# Designing a minibinder for a peroxiredoxin

The target is the thioredoxin-dependent peroxiredoxin of Mesoplasma lactucae ATCC 49193.

Target sequence: MAKVLTDLNVKELSGTNGLVVFFYPRANAGPCSIEVNVFNHKLPDIQALGYNVVGVSLDDVKTNEEFAKKEGLNYDLVADHDQKVTKKFNDLGAFDIDGKHIPIAERTTYILDKDGNIQVTLKDVQPITAATDVIKAIEGIKK

Starting binder: SNNDDEALFMMKIKAKEYKEVVELFDEYENDEDSDIDLLRKVLEKIDKEFDEIIEEIEELFKKADPEAKEKFDDLKKEMEEERRVIRIILRRLQ

Backbone model:
């Protein structure tokens, strides 16, 4: 049962080996719906590797709660509306349309160890392959 | 009007986000790691959301000032075209 959090606590969220933190630009957008579903589908495989999964976006708590419920997610989301987590990872970007600048989290996935150190950064993630890319990256660490 | 301009802007954002789904599948090559059944189910839900978006554009069209009506109609036609592509993709995933 998914919970929507307002901060990222690696020690509370981590599995035995670490935490997968994936940032997504906007709840309910088509590409983000694909991305959250592929992570949800592969969650047991990622957990078997010792990692938990958390998603992060700038959407508020209510929006992310509706998103998690609509998509039936089994992992937690962080509603980073004040941008603190996204700025800490230097993952803040913008969506520019019709001359308006809308801040977003860029679609980057970070694989953290238990202490919160970044082991792998996956930039410009393809939503369809997001979860399998993470699994391959984690397996590369264990070599 | 200002109301029409704001509504059109919000609908353009939605349209862009759904158009991006089509682009993801154009670039996607099916491989052994893919769960075709999952992708089909997600895309079927997105196709249904296209219906809801098109209906919303139609309601905005009915209420819009004459100057804005053409812009809403153009956006509706764009969304209908993207939906046709989504349905082609769905047939190929079956």
């Amino acid at each position: 049962m998914a919970k929507v959090l307002t901060d990222l606590n690696v020690k509370e969220l981590s599995g035995t080996n670490g935490l997968v933190v994936f940032f997504y630009p906007r709840a309910n957008a088509g590409p983000c719906s694909i991305e959250v579903n592929v992570f949800n589908h592969k969650l047991p495989d990622i957990q078997a590797l010792g990692y938990n999964v958390v998603g992060v976006s700038l959407d508020d708590v209510k929006t992310n709660e509706e998103f998690a419920k609509k998509e039936g997610l089994n992992y937690d989301l962080v509603a980073d509306h004040d941008q603190k987590v996204t700025k800490k990872f230097n993952d803040l970007g913008a969506f520019d349309i019709d001359g308006k600048h809308i801040p977003i989290a860029e679609r980057t996935t970070y694989i953290l160890d238990k202490d919160g150190n970044i082991q792998v950064t996956l930039k410009d993630v393809q939503p369809i392959t997001a979860a399998t890319d993470v699994i391959k990256a984690i397996e590369g660490i264990k070599k | 009007s200002n109301n029409d301009d704001e509504a059109l802007f919000m609908m353009k954002i939605k349209a862009k986000e759904y158009k991006e789904v089509v682009e993801l599948f154009d670039e996607y090559e099916n491989d052994e790691d893919s769960d075709i059944d999952l992708l089909r189910k997600v895309l079927e839900k997105i196709d249904k959301e296209f219906d809801e978006i098109i209906e919303e554009i139609e309601e905005l069209f009915k209420k819009a000032d004459p100057e804005a009506k053409e812009k809403f109609d153009d956006l509706k036609k764009e969304m209908e075209e993207e939906r046709r592509v989504i349905r082609i993709i769905l047939r190929r995933l079956q």

All structures and binding effects here are predicted from computer models, not measured.

## The target's strands and Ile128 loop

Problem: In the binder's first helix, Phe9 touches the target's Ile97, Asp98, Lys100 and Ile102, while Ile13 touches Phe95 and Ile97. Is the F9L/I13R variant predicted to bind worse?

Solution: No, better, and it becomes the best design so far. Leu9 keeps all its predecessor's partners except Ile102. Arg13 lies against the target's Phe95, Ile102 and Arg26, its long chain perhaps offsetting the nearby like charge. This variant cannot separate the two swaps.

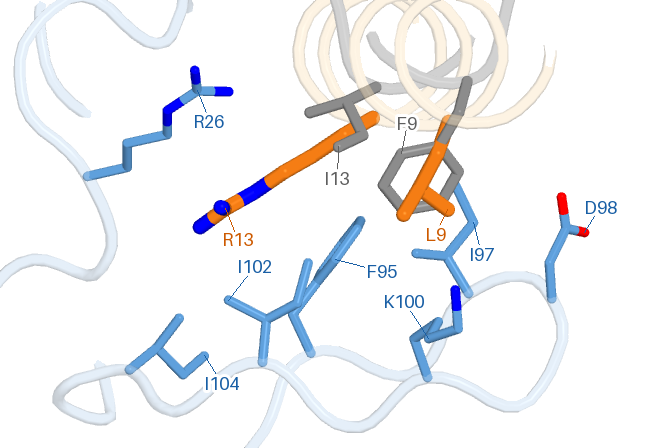
F9L/I13R near the target's Arg26, Phe95, Ile97 and Ile102, with old side chains gray, new ones orange and target residues blue. Throughout, dashed lines are the polar contacts of just the one model drawn; a bond that most other predictions lack is treated as absent in the text.

Problem: The binder's Leu39, in helix 2, rests on the target's Ile128. Does L39Q damage predicted binding?

Solution: It does, severely. Gln39 finds no stable partner, probably because a polar amide makes a poor cover for isoleucine.

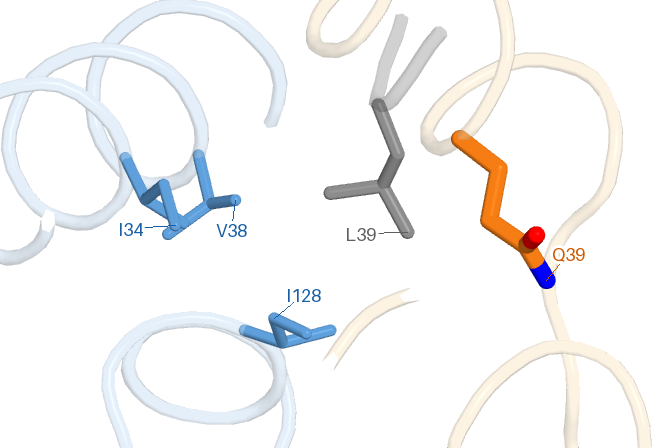
L39Q with the target's Ile34, Val38 and Ile128.

Problem: In helix 1, the binder's Lys14 grazes the target's Arg26, and Leu24 meets Pro31, Gln126 and Pro127. What is the net effect of K14T/L24I?

Solution: A predicted gain, so both swaps are kept. Ile24 reaches the target's Ile128 and retains a backbone hydrogen bond with Gln126, while Thr14 stays marginal. Better hydrophobic fit could explain this, as could removing a positive charge near Arg26.

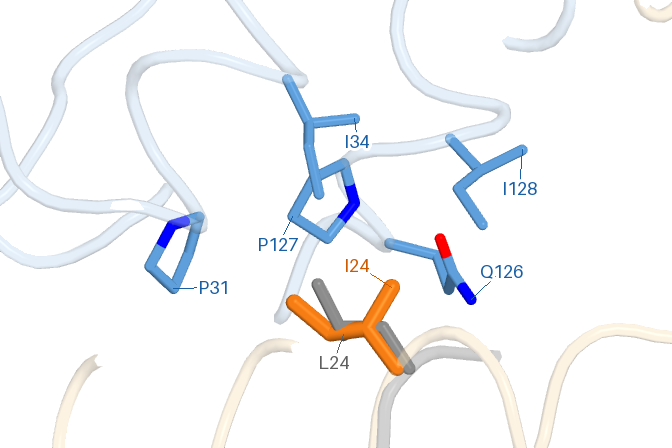
L24I among the target's Pro31, Gln126, Pro127 and Ile128.

Problem: The binder's Leu9 sits against the target's Ile97, Asp98 and Lys100. True or false: the reversal L9F weakens predicted binding?

Solution: True, and by a lot. The ring trades Asp98 for Ile102, a small change that hardly explains the loss. Still, this isolates leucine as the preferred residue of the two, perhaps for its shape.

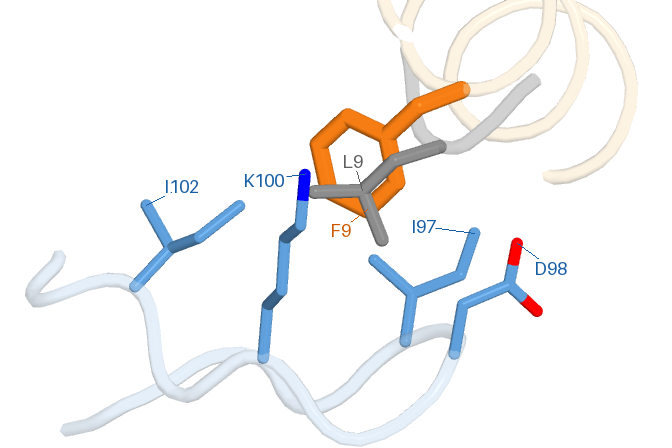
L9F beside the target's Ile97, Asp98, Lys100 and Ile102.

## Along the binder's helices

Problem: In helix 1, the binder's Tyr18 brushes the target's Asn28, and Glu20 lies on Pro31. Does Y18W/E20L reduce predicted affinity?

Solution: Yes, sharply. Trp18 settles on the target's Ala29 and Gly30, and Leu20 stays on Pro31. The contacts do not explain the drop, though losing a negative charge near the target's Arg107 might contribute.

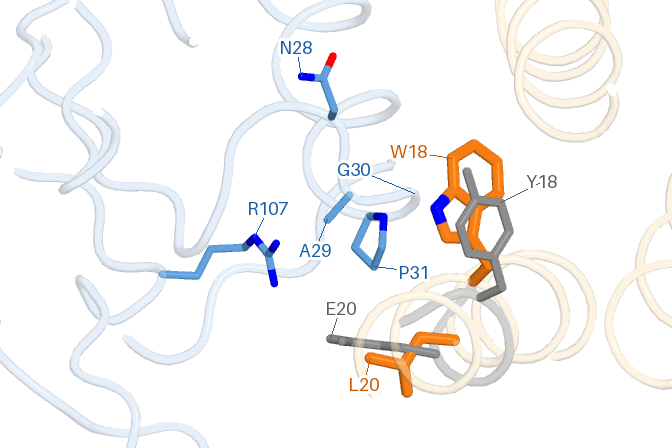
Y18W/E20L near the target's Ala29, Gly30, Pro31 and Arg107.

Problem: The binder's Ile53, in helix 2, has no lasting contact with the target. Would I53A be worth keeping?

Solution: Yes, predicted binding improves, and this is now the best design so far. Ala53 does not touch the target either. The binder's Lys12 gains Ile97 and Leu9 loses Asp98, so the effect may be indirect, through how the helices settle.

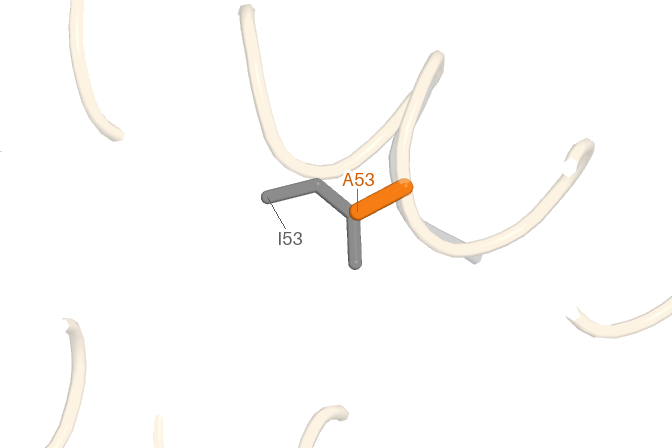
I53A, with no target residue close enough to draw.

## Around the target's Ile34 and Asn37

Problem: The binder's Val21 (helix 1) covers the target's Gly30 and Pro31, and Val42 (helix 2) covers Ile34 and Asn37. Is V21A/V42L expected to bind worse?

Solution: Yes, much worse. Ala21 loses Pro31 and Leu42 loses Ile34, while the binder's Ile24 gives up Pro31 and its hydrogen bond. Uncovering Pro31 is a plausible cost, but neither swap can be blamed alone.

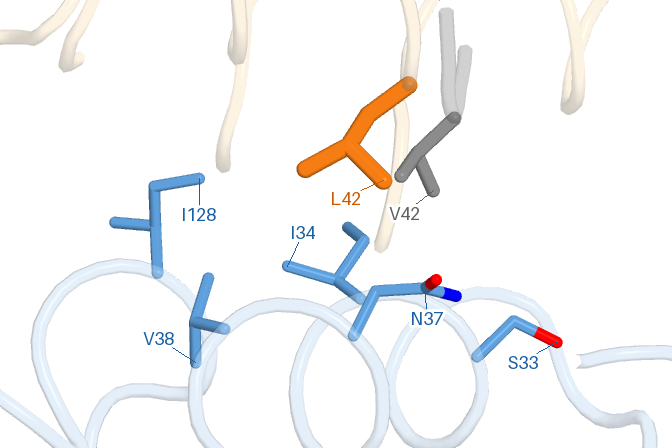
V42L near the target's Ile34, Asn37 and Ile128.

Problem: In helix 1, the binder's Phe25 spans the target's Ile34 and Ile128. Does F25L damage binding in the model?

Solution: It does, badly. Leu25 holds neither partner, the binder shifts, and its Lys12 loses a salt bridge to the target's Asp98. Leucine seems too short to span both isoleucines.

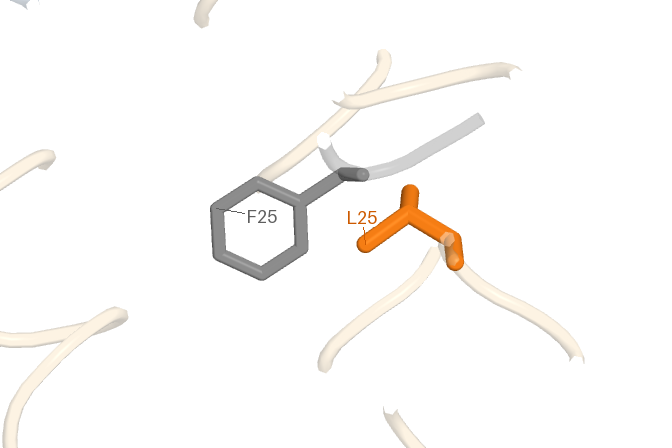
F25L, with the previous binder overlaid on the new pose and no target residue close enough to draw.

Problem: The binder's Val42 sits on the target's Ile34 and Asn37. What is the net effect of V42D?

Solution: A large predicted loss. No reliable pose emerges, so the new contacts are unknown. Burying a charge against Ile34 is the likely difficulty.

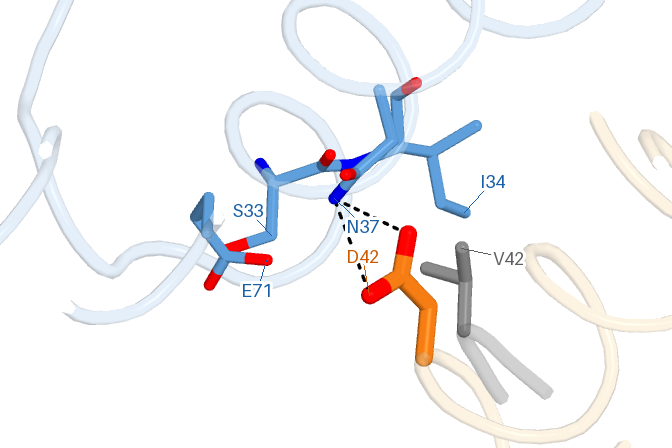
V42D with the target's Ser33, Ile34, Asn37 and Glu71.

Problem: The binder's Phe25 and Val42 share the target's Ile34, and also touch Ile128 and Asn37, respectively. True or false: F25L/V42L is a weaker predicted binder?

Solution: True, though the loss is milder than with F25L alone. Leu25 touches Ile34, and Leu42 reaches both Ile34 and Ile128. The larger residue at 42 may partly fill the space the ring leaves.

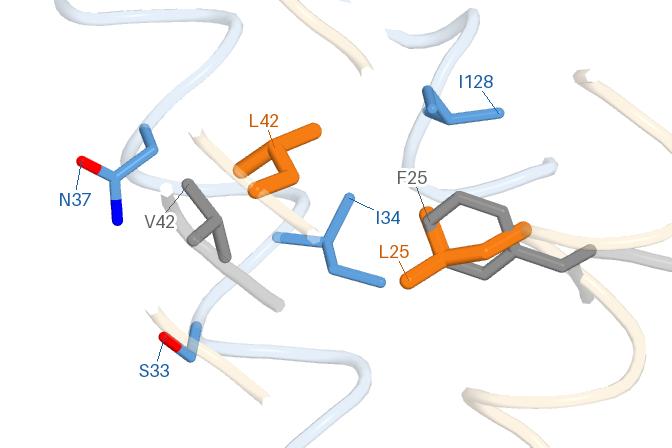
F25L/V42L near the target's Ile34, Asn37 and Ile128.

Problem: In helix 2, the binder's Leu38 lies across the target's Asn37, Val38 and His41. Does L38V reduce computed affinity?

Solution: Yes, greatly. The new valine touches only His41, and the binder shifts position. It apparently lacks the reach to brace against this target helix.

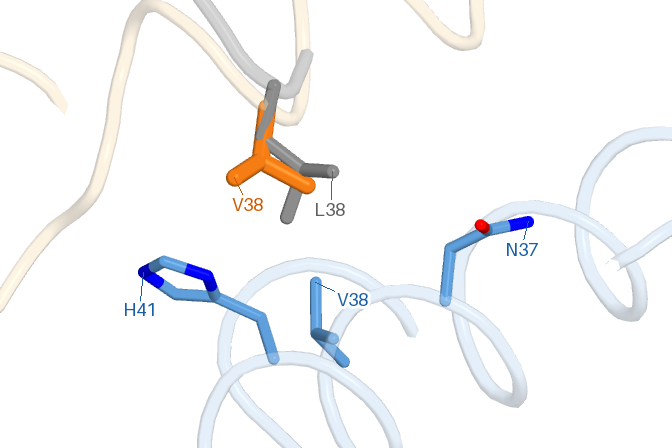
L38V facing the target's Asn37, Val38 and His41.

Problem: The binder's Phe25 bridges the target's Ile34 and Ile128. Would F25M be worth adopting?

Solution: No, predicted binding falls steeply. Met25 makes no lasting contact and the pose moves. Together with the leucine variants, this suggests that the site needs the ring's breadth as well as its hydrophobicity.

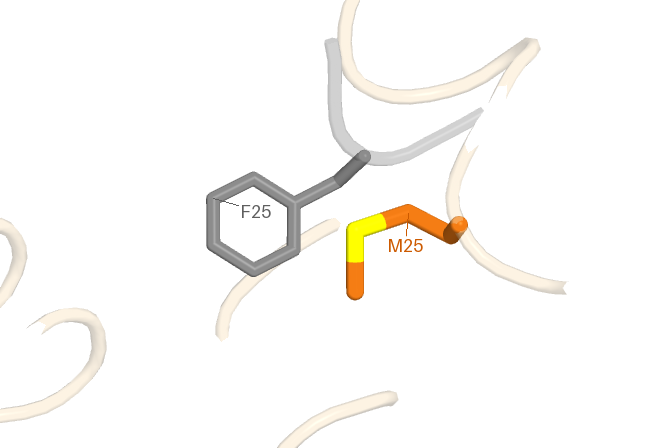
F25M, with the previous binder overlaid on the new pose and no target residue near enough to show.

## The polar flank and the start of helix 1

Problem: The binder's Glu23 (helix 1) has no steady partner, while Glu49 (helix 2) forms a salt bridge with the target's Lys70. Is E23R/E49Q predicted to bind worse?

Solution: Yes, far worse. Arg23 only skims the target's Gln126. Gln49 hydrogen-bonds to Ser33 and Glu71 and still touches Lys70, but without the charge pairing. That may be the cost, although Arg23 could also be responsible.

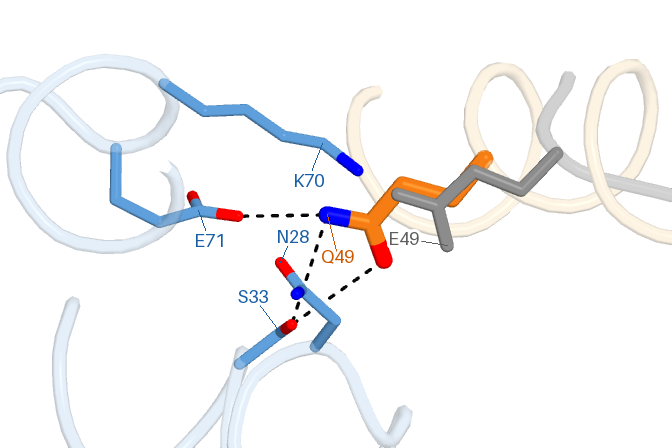
E49Q near the target's Ser33, Lys70 and Glu71.

Problem: The binder's Arg13 lies against the target's Phe95, Ile102 and similarly charged Arg26. Does R13E damage predicted binding?

Solution: It does, heavily. Glu13 touches only Ile97 and forms no salt bridge with Arg26. Arginine's reach across the patch seems to matter more than the charge repulsion.

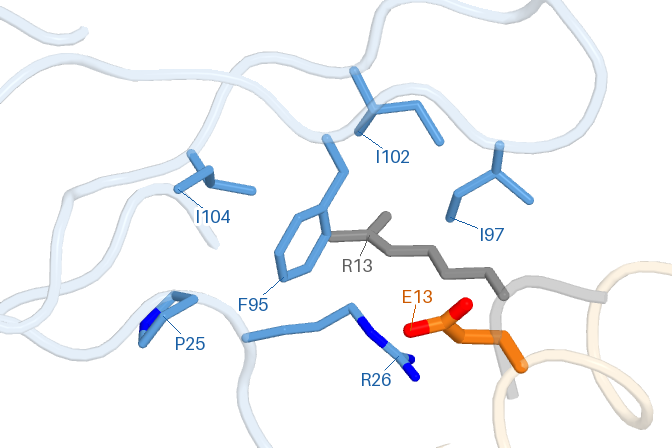
R13E with the target's Arg26, Phe95, Ile97 and Ile102.

Problem: The binder's Leu9 now contacts the target's Ile97 and Lys100. What is the net effect of L9A?

Solution: A large loss in modelled binding. The binder shifts, putting Ala9 against Phe95 and Ile97 and breaking the salt bridge between its Lys12 and the target's Asp98. With phenylalanine also disfavored, the site appears to prefer a medium-sized side chain.

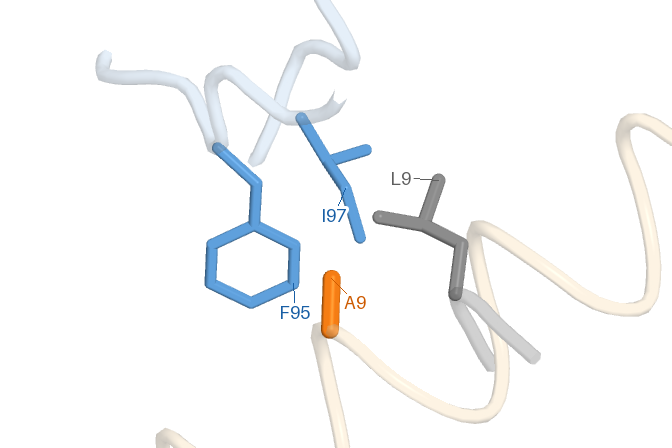
L9A by the target's Phe95 and Ile97, with the previous binder overlaid on the new pose.

Problem: In helix 1, the binder's Ala7 and Met10 make no consistent target contact. True or false: A7G/M10E weakens predicted binding?

Solution: True, markedly, and the model finds no trustworthy pose. Contacts cannot explain this. Glycine may loosen the helix, or glutamate may disturb the binder's own packing.

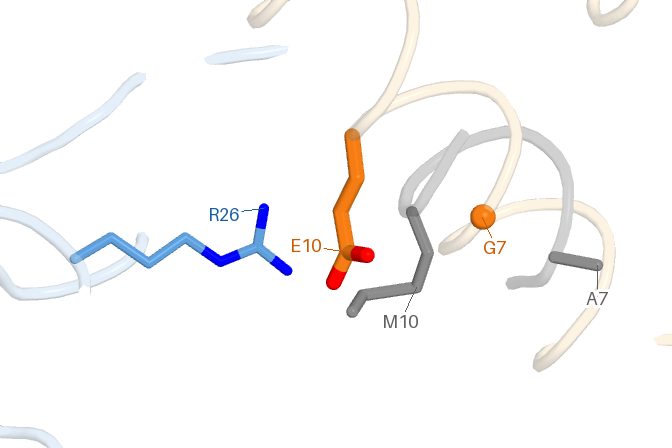
A7G/M10E near the target's Arg26, with the variant overlaid on the earlier design's pose.

## What the target wants

The best design overall carries F9L/I13R/K14T/L24I/I53A. It is predicted to bind far better than the starting design, with a confidently modelled interface.

Final binder: SNNDDEALLMMKRTAKEYKEVVEIFDEYENDEDSDIDLLRKVLEKIDKEFDEAIEEIEELFKKADPEAKEKFDDLKKEMEEERRVIRIILRRLQ

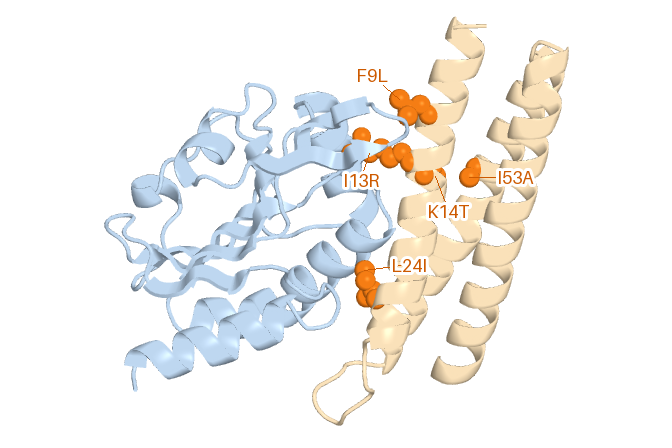
The final complex, with the target pale blue, the binder pale orange and the changed side chains as orange spheres.

The predictions favor a closely fitted hydrophobic center. The binder's Phe25 spans the target's Ile34 and Ile128, supported by nonpolar Leu39 and Val42. Leu38 supplies the length to reach along the target's helix, while Val21 and Ile24 cover its Pro31.

Against the target's strands, they favor medium-sized Leu9 and long Arg13. Away from the contact surface, small Ala53 is preferred to isoleucine.

The final model also pairs the binder's Lys12, Glu17, Glu20, Lys45 and Glu49 with the target's Asp98, Arg26, Arg107, Glu71 and Lys70, respectively, though none of these salt bridges is tested alone.

The predictions argue against polar swaps at binder positions 39 and 42, shrinking Leu9 or Leu38, replacing the ring at 25, and putting a ring at 9 or glutamate at 13.